Interviewer: What is the target?

Designer: Flavodoxin from Rhodococcus, or possibly one domain of it. The site is a mostly helical surface near its C-terminus, with a neighbouring strand and loops.

Interviewer: Here is the target sequence: MTVLVVAGSNRGVTHQVAEVIAESLGRRDIEVTLGEVGDLDRVVEFEAVIIGSGAESGKWPAEAGELCRRYADALTQQQVWLFSAPVEENSAIRGEVEVPELLAALAARDHKYFPSPDPDEVMAWTSFIADELEGNS

And the starting design, a minibinder of 63 residues: SREEEARREEARRVARRAVSLLRRYPGPKLNKAIYATGRDRISSLVPPEEADGYIAEAAREMQ

Co-folded model of the target and the binder:
Amino acid sequence: MTVLVVAGSNRGVTHQVAEVIAESLGRRDIEVTLGEVGDLDRVVEFEAVIIGSGAESGKWPAEAGELCRRYADALTQQQVWLFSAPVEENSAIRGEVEVPELLAALAARDHKYFPSPDPDEVMAWTSFIADELEGNS
Amino acid sequence: SREEEARREEARRVARRAVSLLRRYPGPKLNKAIYATGRDRISSLVPPEEADGYIAEAAREMQ
Repeated sequence: MTVLVVAGSNRGVTHQVAEVIAESLGRRDIEVTLGEVGDLDRVVEFEAVIIGSGAESGKWPAEAGELCRRYADALTQQQVWLFSAPVEENSAIRGEVEVPELLAALAARDHKYFPSPDPDEVMAWTSFIADELEGNS
Repeated sequence: SREEEARREEARRVARRAVSLLRRYPGPKLNKAIYATGRDRISSLVPPEEADGYIAEAAREMQ
């Protein structure tokens, strides 16, 4: 009903960032679903969607980019944010889709790369999102 | 130009949001992260050397 947070993996750094985002929004009394890729079928039920992926050199994997393009019509009707996390060592993940292209395709409001990640940086970024959703100028 | 004025208005909005968040979250680690996040966002809209000034101006206006 309010915010959907989706990470491309159920484990690893990207999922950890999604968990911090969801917890931070919940502390602001924003209703959050920490969901799976399949929940994008129901994107119209949410006011905002936050989508994260592992990224290599500023690029998302082909699968993540394809997912964004598949749901772009619905996503562009909603408030969208993107975040990136490091790909894990020994991962088969290869960056193929430029983040700026995804921002444009989804009319996303912002993107943030979390290199470590630092929970304070994630909370800070999420606080800007929460204020924007609450209508603060 | 009209495009430049729109970017500067957005930068002012971001600066006001940053000040509001800095006052809401006084802890030093989160506070530092909020400032950096706001400055980075403003730097995507206006010349980076002006970003600190936008935040300072918002802080003066929101007393």

How do they meet?

Designer: The binder's first two helices lie against the target's helix running through Asp120 to Glu132, where Phe128 sits among several acidic residues. The target's Asp110 and Lys112 are on the strand alongside. All structures and binding outcomes here are computer predictions, not measurements. Each trial alters the best design so far, which we call the template.

Interviewer: Does R41M give better affinity than the starting template?

Designer: No, far poorer predicted affinity. The binder's Arg41, on helix 2, only grazes the target's Arg109 and Asp110, yet with methionine the model cannot place the binder reliably. Such light contact hardly explains this, though the lost positive charge may matter.

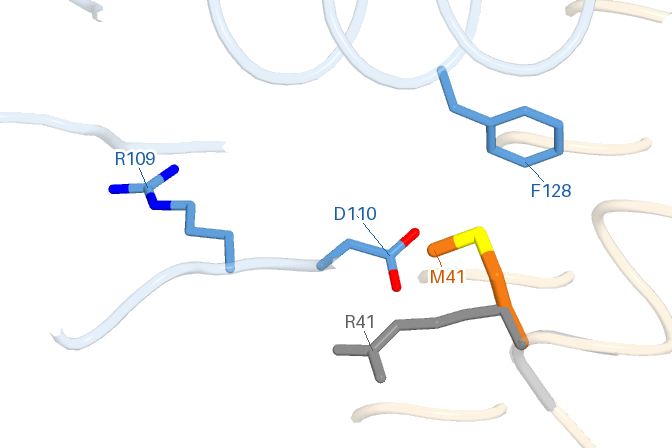
R41M overlaid on the template's pose near the target's Arg109, Asp110 and Phe128, with the old side chain gray, the new one orange and target residues blue. Here and below, any dashes link polar atoms that lie close in one sampled model; the text counts only contacts that most of the models share.

Interviewer: Gain, loss or no change from R13I+L21F?

Designer: A large predicted loss, with no dependable binding arrangement. On binder helix 1, Arg13 has no lasting contact, while Leu21 rests against the target's Ser127, Phe128 and Asp131. A rigid ring may crowd that spot, but either swap could be responsible.

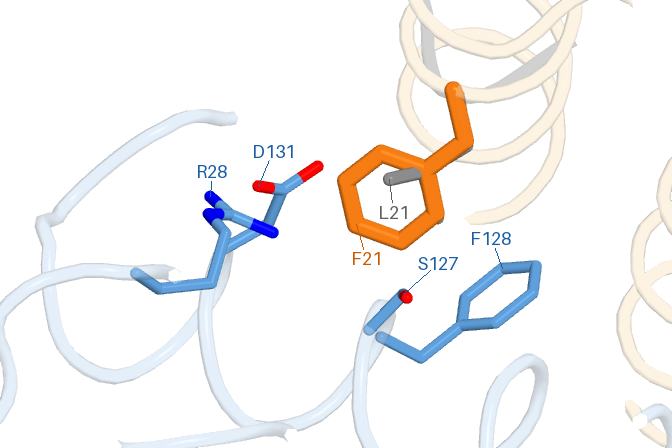
L21F overlaid near the target's Ser127, Phe128 and Asp131.

Interviewer: Should I expect A18R+S20N to leave binding intact, or change it?

Designer: Expect a change, much for the worse. The binder's Ala18 sits against the target's Phe128, and its Ser20 brushes Asp131. The variant's placement is uncertain. Arginine is plausibly too big for alanine's space, although the asparagine may contribute.

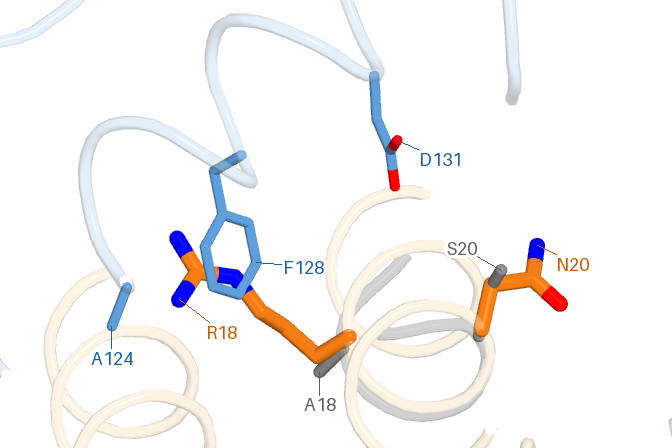
A18R+S20N overlaid near the target's Ala124, Phe128 and Asp131.

Interviewer: Does R41Q improve on the template's affinity?

Designer: No, predicted affinity is far poorer, again without a settled position. Glutamine is polar but neutral, so polarity alone seems unable to replace arginine beside the target's Asp110.

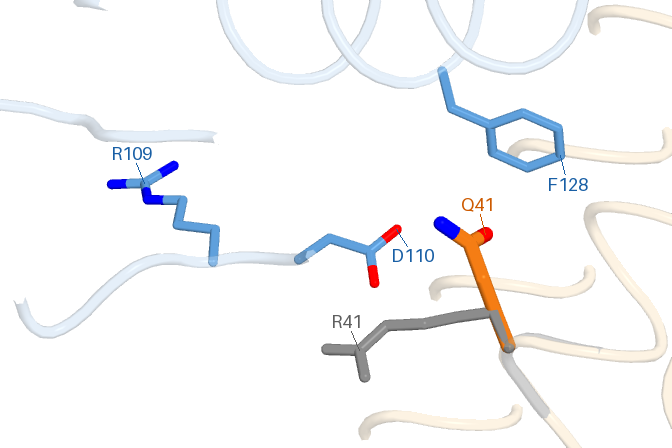
R41Q overlaid near the target's Arg109 and Asp110.

Interviewer: Is P26D a gain, a loss or no change?

Designer: A predicted gain, and it becomes the template. Position 26 lies in the binder loop between helices 1 and 2, and neither proline nor aspartate holds a target contact, so direct contacts don't explain it. The loop may settle differently. In this template, the binder's Arg41 forms a salt bridge with the target's Asp110.

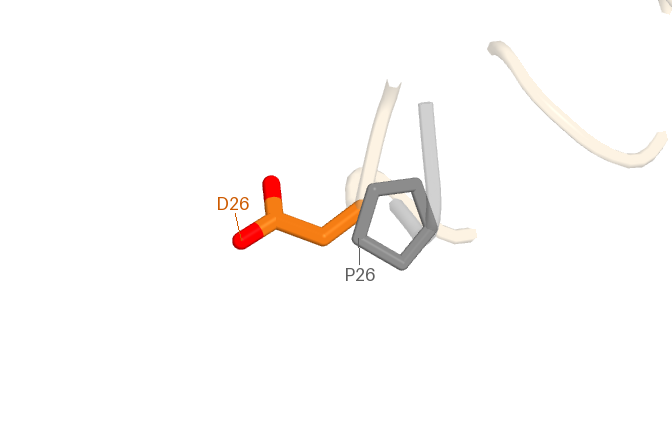
P26D, with no target residue close enough to be drawn.

Interviewer: Would V14I+R41M preserve binding or alter it?

Designer: Alter it, much for the worse, in the prediction. The binder's Val14, on helix 1, just reaches the target's Phe128, and isoleucine adds bulk there. Methionine cannot keep the bridge to Asp110. No clear complex emerges, and this pair alone cannot divide the blame.

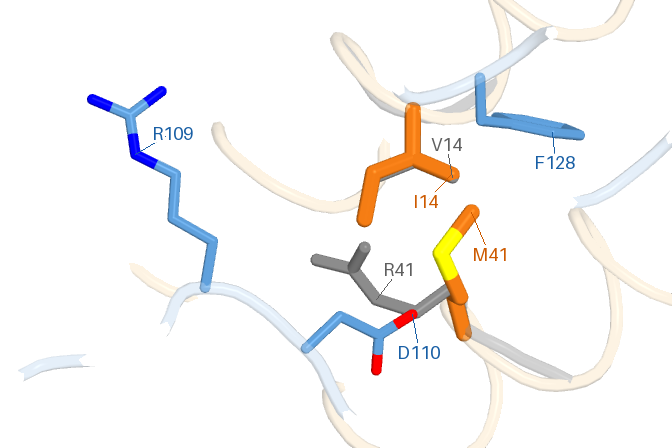
V14I+R41M overlaid near the target's Arg109, Asp110 and Phe128.

Interviewer: Does L21M+L30V bind more tightly than the template?

Designer: No, it is predicted to bind far more weakly. The binder's Met21 keeps the target's Ser127 and Phe128 but loses Asp131. On helix 2, Leu30 covers the target's Met123 and Ala124, whereas the shorter valine reaches only Met123. The binder's Ile34 also leaves Ala124, and its Arg24 trades contact with the target's Arg28 for a salt bridge to Asp131. That bridge apparently cannot offset the thinner packing.

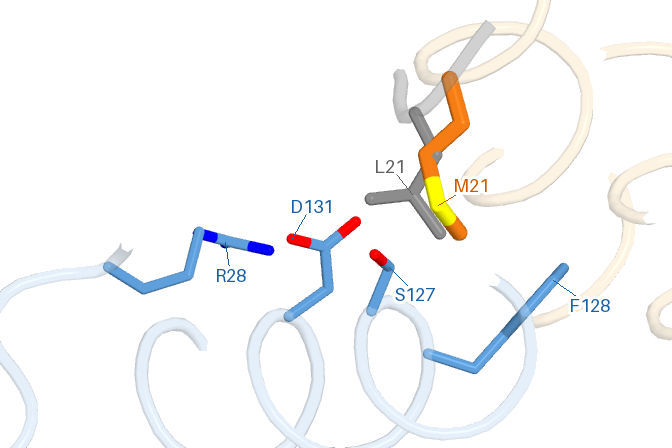
L21M with the target's Arg28, Ser127, Phe128 and Asp131.

Interviewer: Gain, loss or no change from R41M alone on this template?

Designer: A large modelled loss, with no reliable placement. Methionine is long and flexible like arginine, but uncharged, which points to the salt bridge with the target's Asp110 as what it lacks.

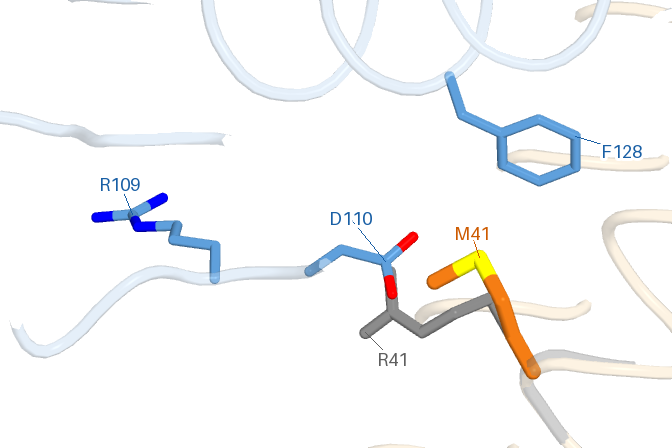
R41M overlaid beside the target's Arg109 and Asp110.

Interviewer: Should L30I+R41L leave binding as it is?

Designer: No, predicted binding is much worse, and the binder finds no definite seat. Leucine at 41 gives up the bridge to the target's Asp110, which may be explanation enough. Isoleucine at 30 branches nearer the backbone and could fit differently over Met123 and Ala124.

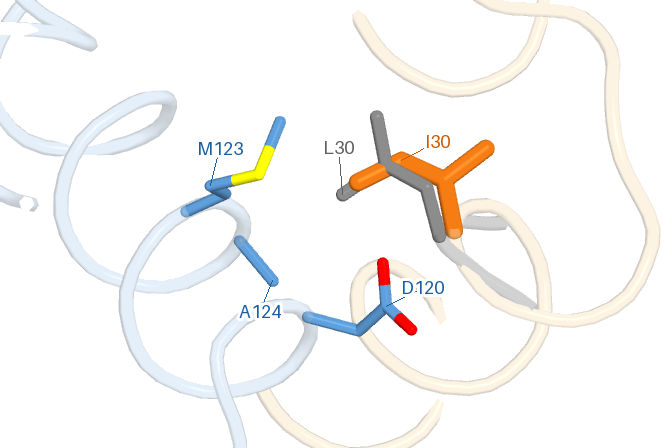
L30I overlaid near the target's Asp120, Met123 and Ala124.

Interviewer: Does V14I by itself give better affinity?

Designer: No, far poorer computed affinity, and an uncertain arrangement. Valine's faint contact with the target's Phe128 doesn't explain so large an effect. Perhaps the extra carbon disturbs packing between the binder's helices.

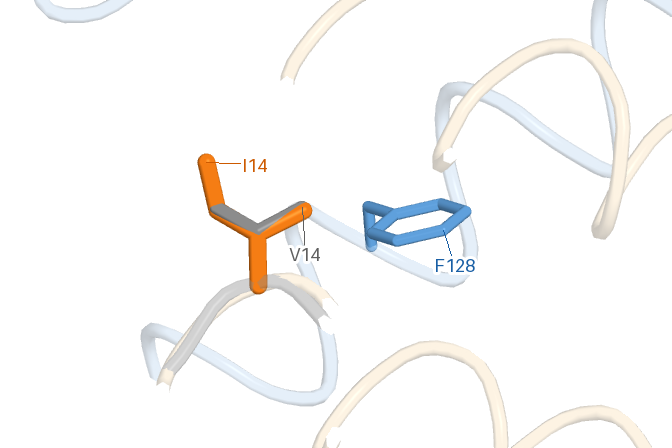
V14I overlaid next to the target's Phe128.

Interviewer: What about R13A+I34A: gain, loss or no change?

Designer: A large predicted loss, with the docking unresolved. The binder's Arg13 now skims the target's Ser137, while Ile34 presses on Ala124 and Phe128. Alanine at 34 probably leaves a hollow in that nonpolar patch, though removing Arg13 could count too.

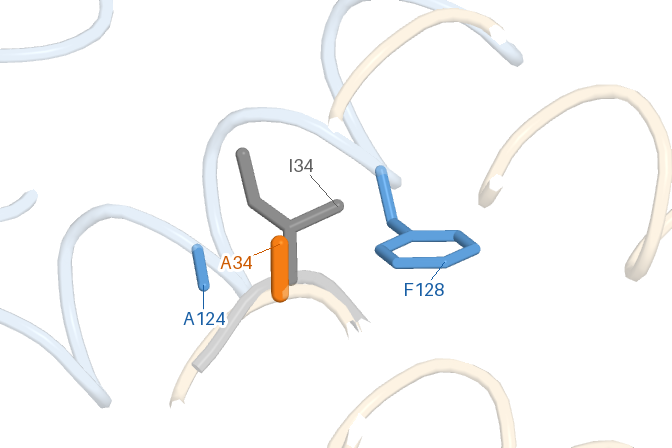
I34A with the target's Ala124 and Phe128.

Interviewer: Should I expect L21Y+A33I to keep binding intact?

Designer: Expect it to worsen greatly, with no trustworthy fit. Both swaps add bulk where the binder already touches: Leu21 at the target's Ser127, Phe128 and Asp131, and Ala33 at Asp120 and Glu121. Crowding at either is plausible.

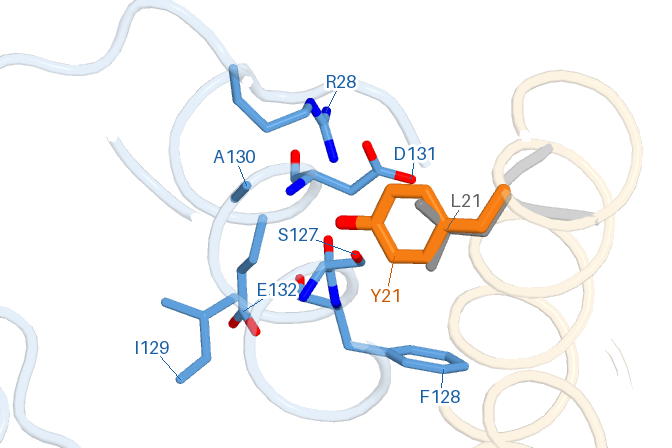
L21Y overlaid near the target's Arg28, Ser127, Phe128 and Asp131.

Interviewer: Does L21E+T37Q beat the template's affinity?

Designer: No, predicted affinity is far poorer, and the placement is doubtful. Glutamate would put negative charge by the target's Phe128 and Asp131. The binder's Thr37 nestles against Trp125 and Phe128, where a longer polar glutamine may fit badly. Their effects can't be separated.

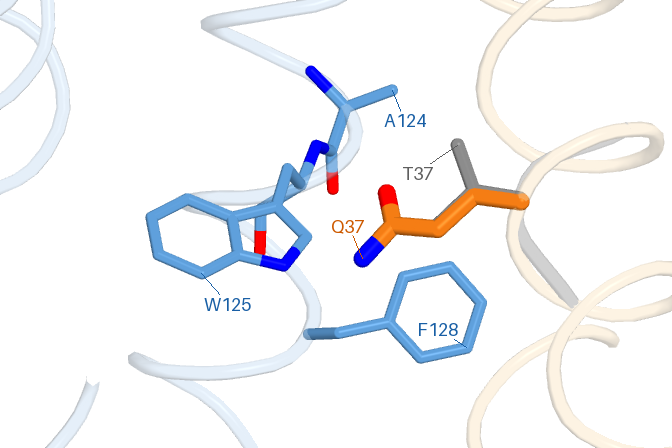
T37Q overlaid near the target's Ala124, Trp125 and Phe128.

Interviewer: Gain, loss or no change with R41N?

Designer: A large computed loss, with no stable arrangement. Asparagine is short and neutral, so it cannot form a salt bridge with the target's Asp110. Like methionine, glutamine and leucine here, it lacks arginine's charge.

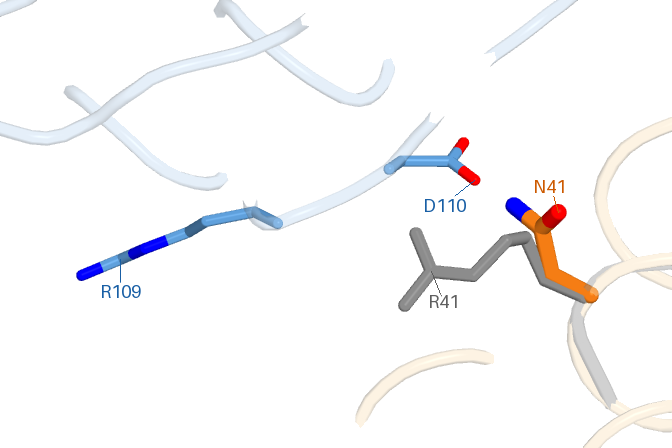
R41N overlaid near the target's Arg109 and Asp110.

Interviewer: Would R24V leave binding intact, or change it?

Designer: Change it, much for the worse, according to the model, which no longer finds a convincing fit. The binder's Arg24, on helix 1, lies against the target's Arg28, so valine removes a close pairing of like charges. That makes the result hard to explain. Arginine's packing or its attraction to the acidic surroundings may outweigh the repulsion, and valine is also less suited to a helix.

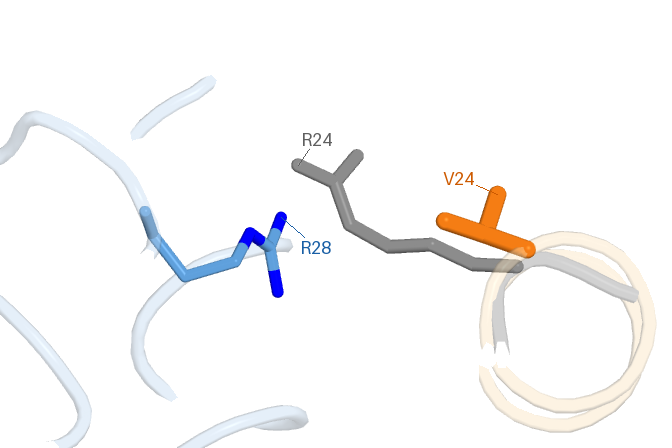
R24V overlaid beside the target's Arg28.

Interviewer: Is affinity better with R17Y+I34L?

Designer: No, it is predicted to be far poorer, with the binder's position unclear. Its Arg17 stretches along the target's Phe128, Asp131, Glu132 and Ser137, and tyrosine removes the charge facing those two acids. Leucine reshapes position 34 against Ala124 and Phe128. Either could hurt.

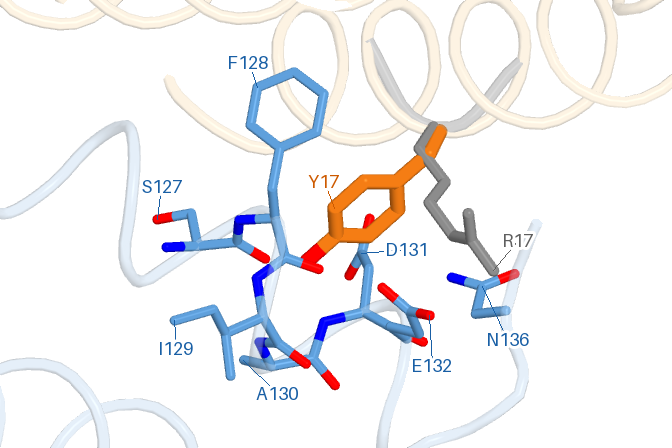
R17Y overlaid near the target's Phe128, Asp131 and Glu132.

Interviewer: Gain, loss or no change from S20R+S44R?

Designer: A large predicted gain, making this the template. On helix 1, Ser20 only brushes the target's Asp131, but Arg20 forms a salt bridge with it, leans on Asn136 and hydrogen-bonds to the backbone of Ser137. On helix 2, Ser44 has no regular partner, whereas Arg44 bridges to the target's Asp110.

Elsewhere, the binder's Arg16 bonds to the Ser137 backbone, Arg17 bridges to Asp131 and Lys29 meets Asp120, while Leu21 loses touch with Asp131. Long, positive side chains seem to suit these acidic edges, but the credit belongs to the pair.

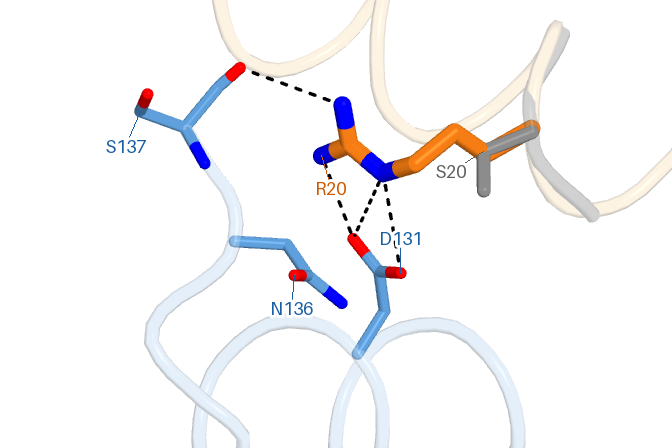
S20R with the target's Asp131, Asn136 and Ser137.

Interviewer: Should I expect R20T+I34V to preserve binding?

Designer: Expect a large change for the worse. The binder's Thr20 merely grazes the target's Asp131, giving up arginine's bridge and its contacts with Asn136 and Ser137. Val34 still touches Ala124 and Phe128. The binder's Tyr25 gains a hydrogen bond to Ser127, but Arg16 lets go of Ser137 and Lys29 of Asp120. The contacts implicate position 20, without clearing the smaller valine.

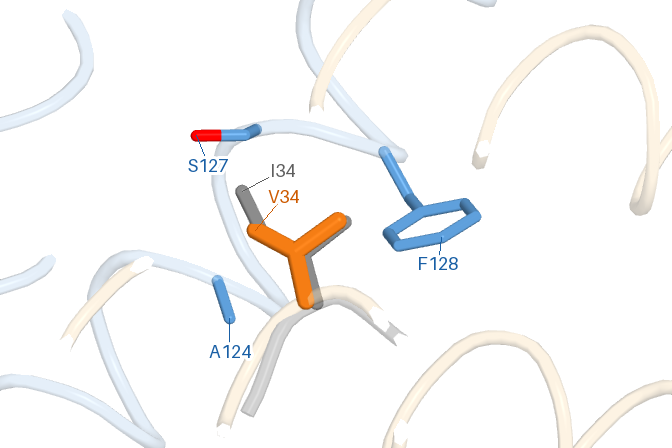
I34V with the target's Ala124, Ser127 and Phe128.

Interviewer: Does K29Y+D40Q give better affinity than the template?

Designer: No, far poorer predicted affinity, with no well-defined complex. On binder helix 2, Lys29 has a salt bridge with the target's Asp120 that tyrosine cannot make. Asp40, bridged to the target's Lys112 in the starting design, is by now only lightly in touch with it. Losing lysine is the likelier cause, though that is an inference.

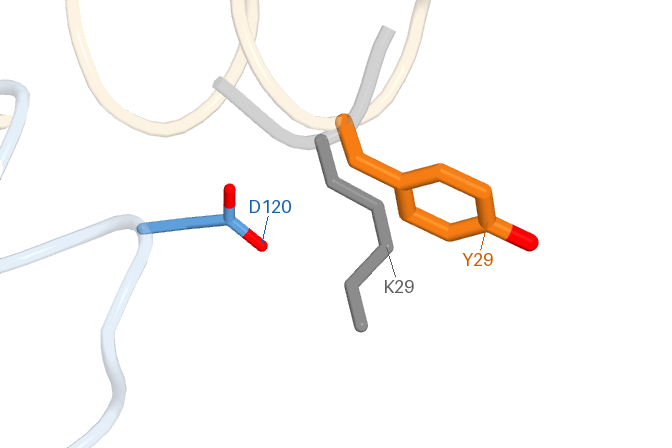
K29Y overlaid beside the target's Asp120.

Interviewer: Which design comes out best overall?

Designer: The one carrying P26D+S20R+S44R, predicted to bind far better than the start, with a confidently modelled interface.

Its sequence is: SREEEARREEARRVARRAVRLLRRYDGPKLNKAIYATGRDRISRLVPPEEADGYIAEAAREMQ

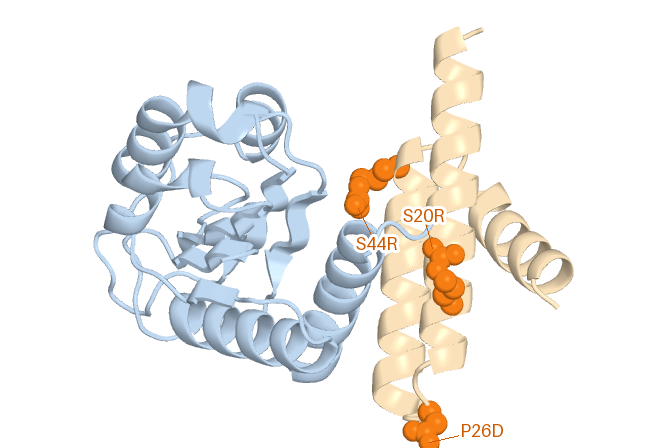
The whole final complex, with the target pale blue, the binder pale orange and side chains that differ from the start as orange spheres.

Interviewer: So what does this target want from a binder?

Designer: The predictions favor a snug, largely nonpolar centre with positive charge around it. The binder's Ala18, Leu21, Ile34 and Thr37 surround the target's Phe128, with Leu30 over Met123 and Ala124, and Ala33 close to Asp120 and Glu121. That means small side chains at 18, 33 and 37, and medium aliphatic ones at 21, 30 and 34.

At the edges, they favor the binder's Arg41 and Arg44 facing the target's Asp110, Arg17 and Arg20 facing Asp131, Lys29 facing Asp120, and Arg16 reaching the end of the chain. Aspartate is preferred to proline at loop position 26.

They argue against neutral residues at 41, enlarging Val14, and replacing Arg24 with valine just to relieve its like-charge contact. They also disfavor resizing the central side chains or removing the other edge charges, though that advice rests on paired swaps and is less certain for any single position.